# Mutations in a nanobody modelled against a phage head-to-tail stopper

The target is a head-to-tail stopper, a protein found at the junction between a phage's capsid and its tail. The site considered here poses a mixed chemical problem. Strand residues L33, Y57, W88 and V99 offer greasy and aromatic surface, but basic R59, R89 and K90 lie among them, with acidic E87 close by in sequence. The loop A37, S38, T39 and P40 has only small or weakly polar side chains. A binder must bury the greasy part without leaving the charges unanswered.

The binder is a nanobody, numbered sequentially along the chain shown. Structures and outcomes alike are computed, not measured: each change in binding reflects how a structure prediction model rates that variant's interface. Each trial is compared with the incumbent, the best design so far.

Target sequence: MERIDVWRGEAETDADGNTVQGPLTLITSFDGLVAPASTPETVSEESSGVTFDHTIYIRSAEPTGILDTDLIGVRGRRVPVDGVVCEWRKHDGTHVGDVVNVKLKEG

Starting nanobody, the first incumbent: DVQLVESGGGVVQPGGSLRLSCVASGYIDDDYLLGWYRQAPGKEREKVAHIAGYSGTYYADSAKGRFTISRDESKNTVYLQMNSLRPEDTAAYYCRAIDVDDEADYWGQGTLVTVSS

Co-folded model of the target and the binder:
Amino acid sequence: MERIDVWRGEAETDADGNTVQGPLTLITSFDGLVAPASTPETVSEESSGVTFDHTIYIRSAEPTGILDTDLIGVRGRRVPVDGVVCEWRKHDGTHVGDVVNVKLKEG
Amino acid sequence: DVQLVESGGGVVQPGGSLRLSCVASGYIDDDYLLGWYRQAPGKEREKVAHIAGYSGTYYADSAKGRFTISRDESKNTVYLQMNSLRPEDTAAYYCRAIDVDDEADYWGQGTLVTVSS
Repeated sequence: MERIDVWRGEAETDADGNTVQGPLTLITSFDGLVAPASTPETVSEESSGVTFDHTIYIRSAEPTGILDTDLIGVRGRRVPVDGVVCEWRKHDGTHVGDVVNVKLKEG
Repeated sequence: DVQLVESGGGVVQPGGSLRLSCVASGYIDDDYLLGWYRQAPGKEREKVAHIAGYSGTYYADSAKGRFTISRDESKNTVYLQMNSLRPEDTAAYYCRAIDVDDEADYWGQGTLVTVSS
């Protein structure tokens, strides 16, 4: 299990009326299991500039509240959420946690 | 410990359907994340679908609308129903099970799907 930080920027309006992202703020933290998307435990090979590609599993009694526009602090990096956050439920409908895919491309 | 065995692969024509099965030899409860991945020749393995528990389904864009992941707890089995198959779906398909509590990550040996006329 590893520490997972959730960072979020608020939408702001600049002097010209354009919508821009404001400063990132630490919203909350969780403990999560970080699993690589295709190979165990290392980001050792670049494919099309991808430097971090993982699936994060977070157990929680309540939904985490992580948005698909958040940045995830994990292993010393801030990594964008890739796709949508998936709710993890038992057969009887009980919430177990969320599954968050994260992917970072550089270049 | 869990062992996963895939079956149901084969050769089909474009537009055809296949149902892949993955039978687990160990106990798999609601706390497992189950998924299907594929690897085409010369490409990296990619996620096709996952199911978290019984309702948290995810599909890659390439699979949406054509593939359905499901599970049958009484048979300890996870399925991938693949419809409207295309030549681009040709790959080895792998079952994956993750036990989040034990941080255990299991893969099957794969089943080959070939889509060609």

## Trial 1: Y54S

The mutation replaces the aromatic Y54 in CDR2 with a small polar serine. The model settles on no reliable placement for the starting nanobody, so no contacts can be assigned to Y54.

Predicted affinity is essentially unchanged, and the incumbent stays. S54 has no dependable placement either, so the contacts cannot explain the result.

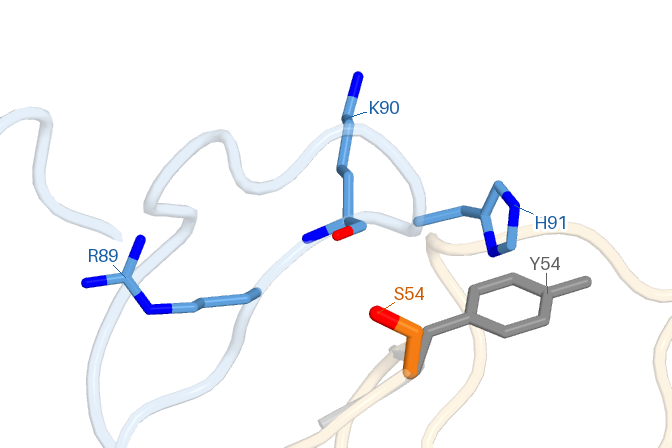
Close-up of Y54S with target residues R89, K90 and H91; the old side chain is gray, the new one orange and the target's residues blue. Only one of the repeated predictions is pictured each time, with dashes for its possible hydrogen bonds; the discussion ignores those that don't recur across predictions.

## Trial 2: D31E

D31, in CDR1, becomes glutamate, which keeps the negative charge and lengthens the side chain. The old residue again has no dependable contacts.

The variant is predicted to bind better and becomes the incumbent. E31 now forms salt bridges with target R59 and K90 and packs against K90, while its backbone hydrogen-bonds to W88. The longer acidic side chain probably helps it meet this basic pair.

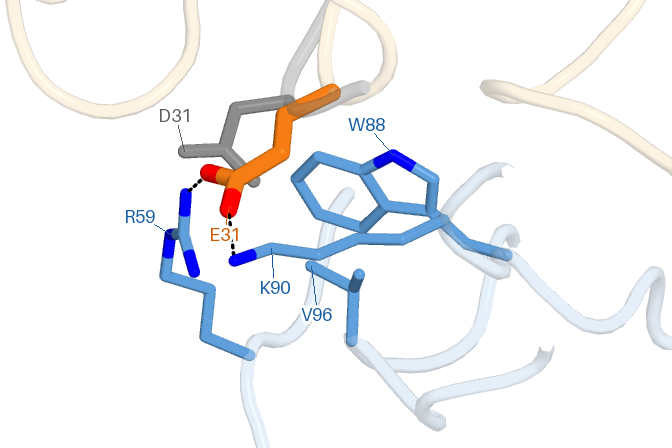
Close-up of D31E with target residues R59, W88, K90 and V96.

## Trial 3: V100L

V100, in CDR3, packs against target L33, Y57 and W88. The mutation to leucine keeps the side chain greasy but makes it larger.

This variant ranks worse, and V100 is kept. The model no longer finds a reliable pose. The extra bulk may not fit in this greasy contact.

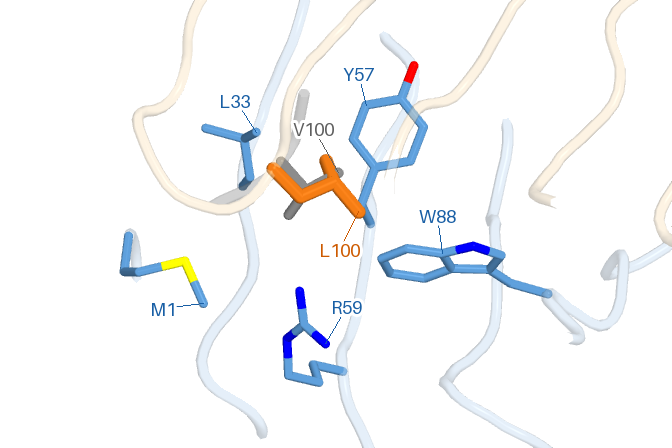
Close-up of V100L with target residues M1, L33, Y57, R59 and W88.

## Trial 4: A52P + Y54G + S55D

Three CDR2 residues change together. A52 packs against target W88. Y54 packs against H91 and shares a backbone-to-backbone hydrogen bond with R89. S55 only grazes E87 and R89.

The combination is predicted to bind more tightly, and all three mutations are carried forward. P52 still packs against W88, but neither G54 nor D55 holds a steady contact. Elsewhere E31 gains packing on V96, while D30 loses a hydrogen bond to the backbone of H91 and E73 loses one to H91. The contacts do not account for the gain, nor can it be assigned to one mutation.

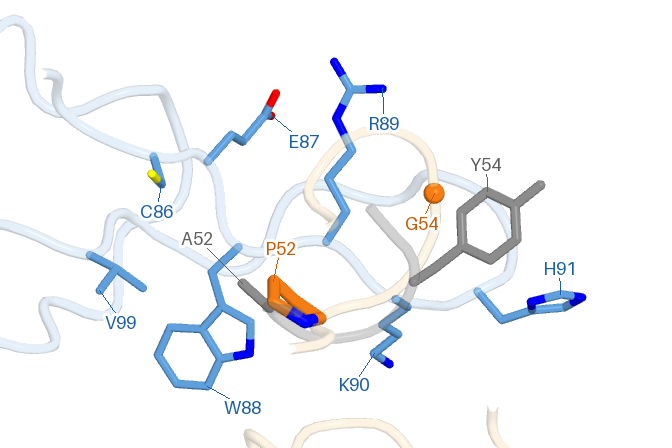
Close-up of A52P and Y54G with target residues C86, E87, W88, R89, K90, H91 and V99.

## Trial 5: E103I

E103, in CDR3, uses its side chain to hydrogen-bond to the backbone of target M1, and it packs against L33. Isoleucine is greasy and uncharged.

Predicted affinity falls sharply, so E103 stays. No reliable pose remains. Isoleucine's side chain cannot hydrogen-bond, which probably costs the contact with M1.

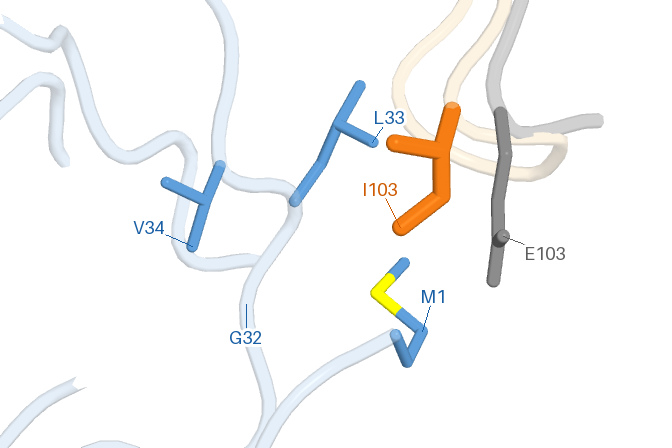
E103I laid onto the earlier design's pose, with target residues M1, G32, L33 and V34.

## Trial 6: L33Y + G53T + D105V

L33, in CDR1, packs against target Y57 and W88. G53, in CDR2, just grazes R89, and D105, in CDR3, has no steady contact. The mutations bring in a larger aromatic, a branched polar residue and a greasy one.

Together they are predicted to diminish binding severely, and none is kept. The pose is lost. Added bulk at 33 or 53 is a plausible cause, but this trial cannot separate them.

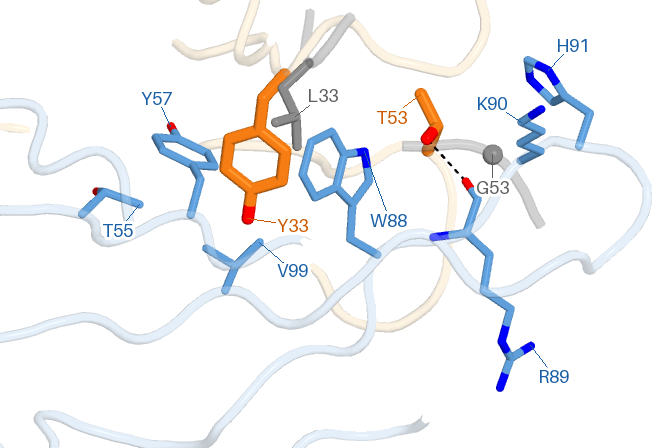
Close-up of L33Y and G53T with target residues T55, Y57, W88, R89, K90, H91 and V99.

## Trial 7: E31I + G53Y + G56N

E31 holds its salt bridges with target R59 and K90, packs against K90 and V96, and hydrogen-bonds to W88 through its backbone. G53 grazes R89, and G56 has no steady contact.

The triple variant ranks far worse, and the incumbent is unchanged. It has no dependable pose. Isoleucine cannot form E31's salt bridges, which likely contributes, though the other two mutations may matter as well.

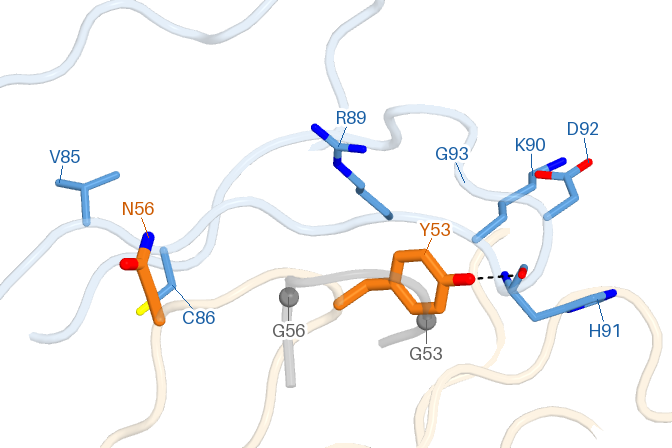
Close-up of G53Y and G56N with target residues V85, C86, R89, K90, H91, D92 and G93.

## Trial 8: D30N + P52M + D105P

D30, in CDR1, packs against target K90, and P52 packs against W88. D105 makes no steady contact. The mutations remove the charge at 30, put a flexible side chain at 52 and place a proline at 105.

This set is predicted to bind much more weakly and is dropped. Again no reliable pose emerges. Losing a negative charge beside K90 may be part of the reason, but the three effects are not isolated.

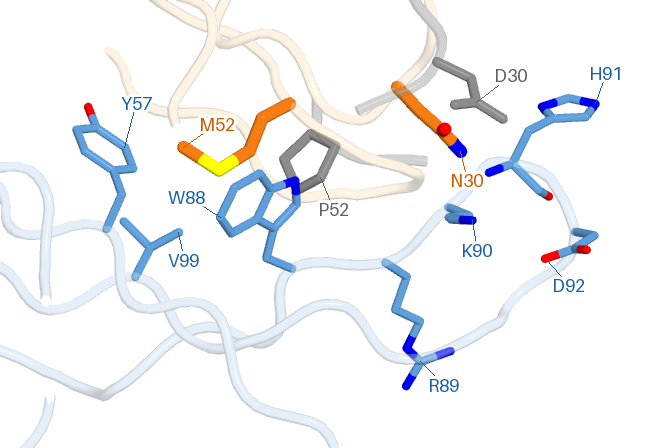
Close-up of P52M and D30N with target residues Y57, W88, R89, K90, H91, D92 and V99.

## Trial 9: E103D

E103 still hydrogen-bonds through its side chain to the backbone of target M1 and packs against L33. Aspartate keeps the charge on a shorter side chain.

Binding is predicted to be far worse, and glutamate remains. The model finds no dependable pose. Since the charge is preserved, side-chain length probably matters here.

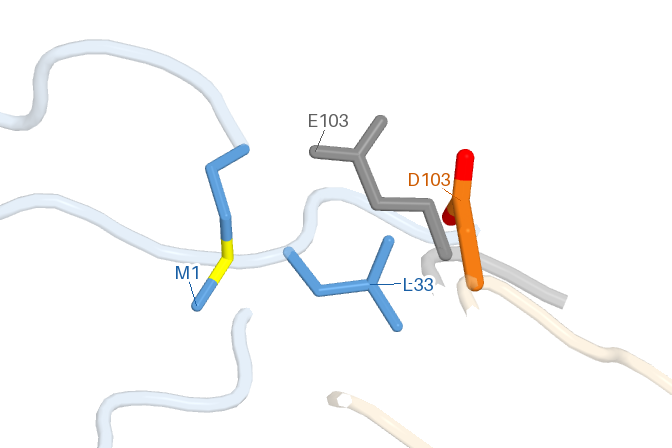
Close-up of E103D with target residues M1 and L33.

## Trial 10: D55S + G56S + D99I

None of the three residues, D55 and G56 in CDR2 and D99 in CDR3, has a steady contact with the target. The first mutation restores the serine originally found at 55.

The variant ranks far better and becomes the incumbent with all three mutations. The S55 side chain hydrogen-bonds to the backbone of K90 and packs against H91, and that of S56 hydrogen-bonds to the backbone of E87. I99 still touches nothing steadily. D30 gains a backbone hydrogen bond to W88 and a side-chain one to the backbone of H91, and R45 packs against S38. E31 gives up its backbone bond to W88 and its packing on K90 and V96. The small polar serines probably help, but their share is not isolated from that of D99I.

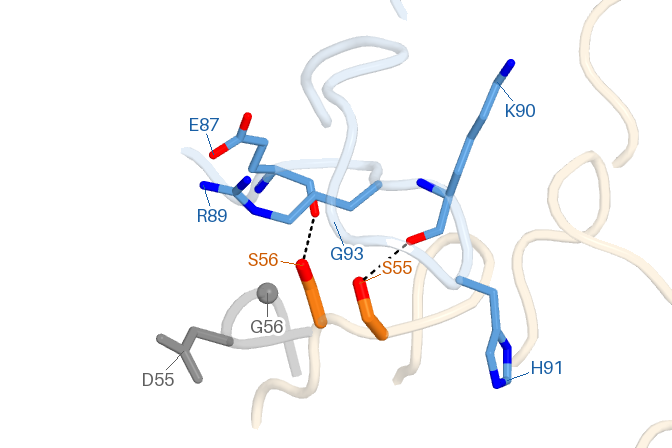
D55S and G56S, with the old binder laid onto the new pose, and target residues E87, R89, K90, H91 and G93.

## Trial 11: D30E + G54K + Y58R

D30 hydrogen-bonds to W88 through its backbone and to the backbone of H91 through its side chain, and packs against K90 and H91. G54 shares a backbone-to-backbone hydrogen bond with R89. Y58 packs against C86 and hydrogen-bonds through its side chain to the backbone of E87.

Predicted affinity drops greatly, and the incumbent stands. E30 keeps only packing on H91, K54 merely grazes R89, K90 and H91, and R58 keeps only C86. E31 regains W88 and K90, but H50 loses C86, P52 loses W88 and S55 loses its bond to K90. Lysine at 54 brings positive charge towards basic R89 and K90, a likely handicap.

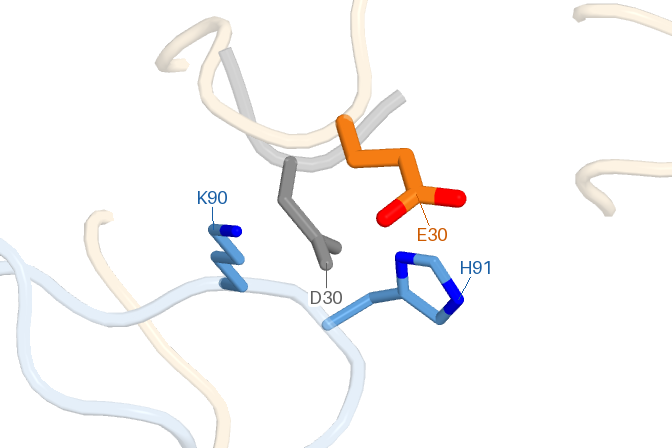
Close-up of D30E with target residues K90 and H91.

## Trial 12: L33Y + S55H + D101E

L33 packs against target Y57 and W88. S55 hydrogen-bonds to the backbone of K90 and packs against H91. D101, in CDR3, forms a salt bridge with R59.

The combination is predicted to bind far worse and is not kept. Y33 packs against Y57 and V99 but loses W88. H55 packs against R89, H91 and G93 and shares a backbone-to-backbone bond with R89, while E101 only grazes R59. E31 gains a salt bridge and packing with K90, and V100 gains L33, but D30 loses its hydrogen bonds to W88 and H91, and R45 loses P40. The larger side chains may disturb the fit, though no single mutation can be blamed.

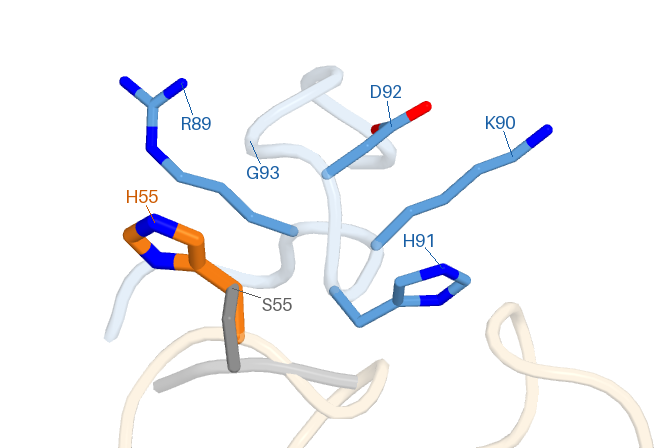
Close-up of S55H with target residues R89, K90, H91, D92 and G93.

## Trial 13: D30S + G54R + S56G

D30 packs against K90 and H91 and hydrogen-bonds to W88 and H91. G54 shares its backbone bond with R89, and the S56 side chain hydrogen-bonds to the backbone of E87.

Binding is predicted to diminish drastically, so all three residues stay as they were. No dependable pose is left. Arginine at 54 may repel nearby R89 and K90, but the losses at 30 and 56 are tested alongside it.

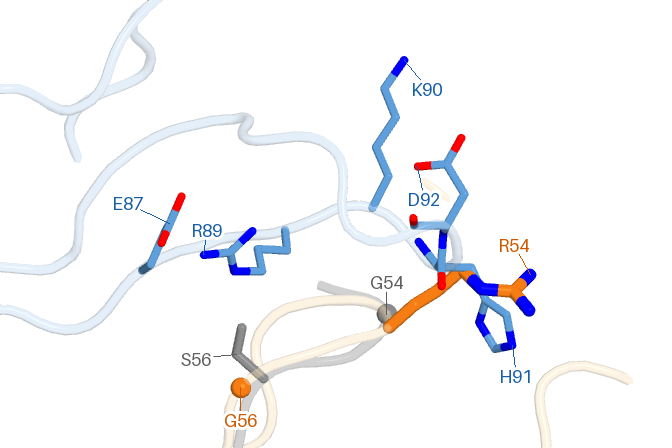
G54R and S56G laid onto the earlier design's pose, with target residues E87, R89, K90, H91 and D92.

## Trial 14: S55A + R96Y + I98L

S55 hydrogen-bonds to the backbone of K90 and packs against H91. In CDR3, the R96 side chain hydrogen-bonds to the backbone of P36 and A37, and I98 packs against Y57.

The variant ranks far worse, leaving the incumbent in place. The pose shifts: A55 only grazes E87, W88 and R89, Y96 packs against A35 and P36, and L98 packs against L33 and Y57. Binder Y37 gains P36, K47 gains a salt bridge with target D53, and E31 packs against K90, while D30 loses W88, K90 and its bond to H91. Alanine's side chain cannot hydrogen-bond, a probable part of the loss.

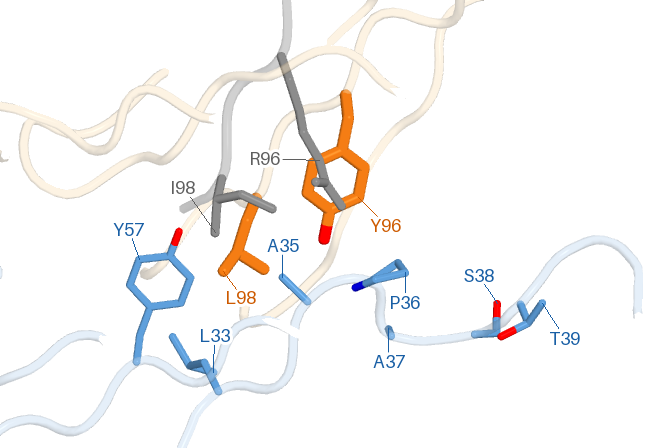
Close-up of R96Y and I98L with target residues L33, A35, P36, A37, S38, T39 and Y57.

## Trial 15: G53V

G53 grazes target W88 and R89. This single mutation gives it a branched, greasy side chain.

It is predicted to bind much more weakly, and glycine is retained. The reliable pose disappears. There is probably little room for a side chain at this position.

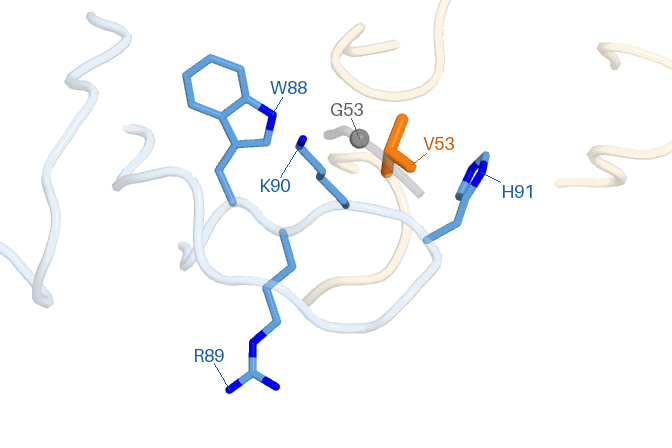
Close-up of G53V with target residues W88, R89, K90 and H91.

## Trial 16: P52D + S56T + R96Q

P52 packs against W88 and shares a backbone-to-backbone hydrogen bond with R89. S56 hydrogen-bonds through its side chain to the backbone of E87, and R96 does the same to P36 and A37.

This set ranks worse, and the incumbent is retained. The pose shifts. D52 packs against W88 and R89 and hydrogen-bonds to the backbone of R89, T56 only grazes E87, and Q96 hydrogen-bonds to Y57 instead. E31 gains W88 and K90, while D30 loses its hydrogen bonds to W88 and H91. Glutamine is shorter than arginine and uncharged, which may explain the lost loop contacts.

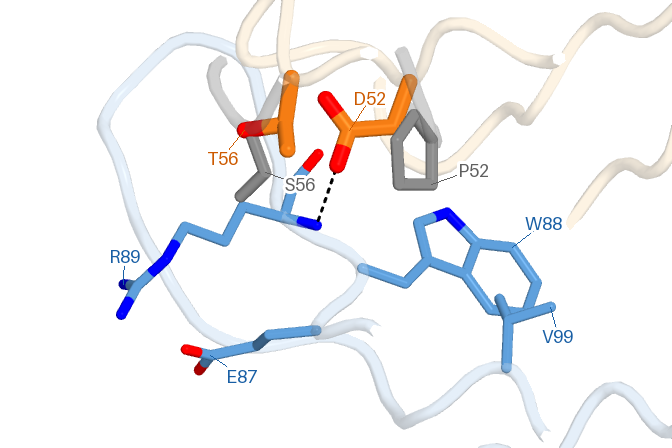
Close-up of P52D and S56T with target residues E87, W88, R89 and V99.

## The best design

The overall best is the variant from trial 10. It differs from the starting nanobody by D31E + A52P + Y54G + G56S + D99I, is predicted to bind far better, and has a confidently modelled interface.

Final sequence: DVQLVESGGGVVQPGGSLRLSCVASGYIDDEYLLGWYRQAPGKEREKVAHIPGGSSTYYADSAKGRFTISRDESKNTVYLQMNSLRPEDTAAYYCRAIIVDDEADYWGQGTLVTVSS

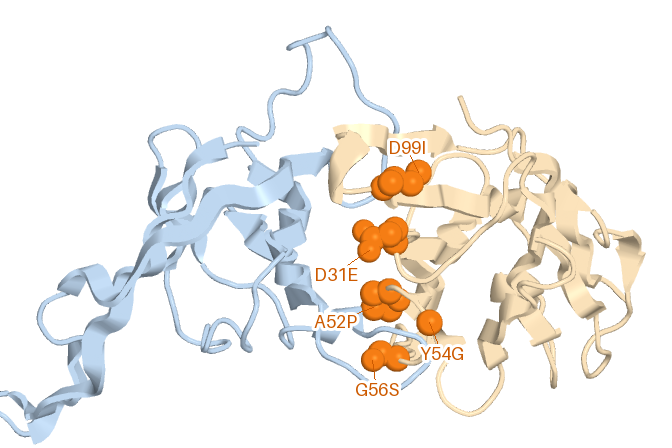
The whole final complex, with the target pale blue, the binder pale orange and the side chains that differ from the start as orange spheres.

## What this target wants from a binder

The predictions favor acidic side chains of the right length against the basic patch. Glutamate at 31 improves on aspartate in a direct test and bridges to R59, a target residue that D101 also engages. D30 reaches W88 and H91, and every set replacing it, with asparagine, glutamate or serine, ranks far worse, though always with other mutations present. At 103, glutamate is clearly preferred: isoleucine and aspartate each fail alone.

The greasy surface around L33, Y57 and W88 favors fitted aliphatic side chains. V100 outranks leucine in a direct test. L33 and I98 also serve here, and tyrosine at 33 appears only in two sets that rank far worse. P52 suits W88, although its own contribution is never isolated.

CDR2 should stay slim. Glycine at 53 is the firmest lesson, since valine alone is badly unfavorable and threonine and tyrosine appear only in failing sets. Glycine at 54 is a reasonable choice, with lysine and arginine best avoided near R89 and K90. Serines at 55 and 56 offer small polar contacts to the target's backbone, but their benefit is seen only in combination.

At the edge, R96 holds the backbone of P36 and A37, while R45 and W107 cover the S38 to P40 loop; the last two are never varied. More contacts with K90 are no guarantee of a better rank: several losing variants strengthen E31's hold there while D30 loses its own hydrogen bonds.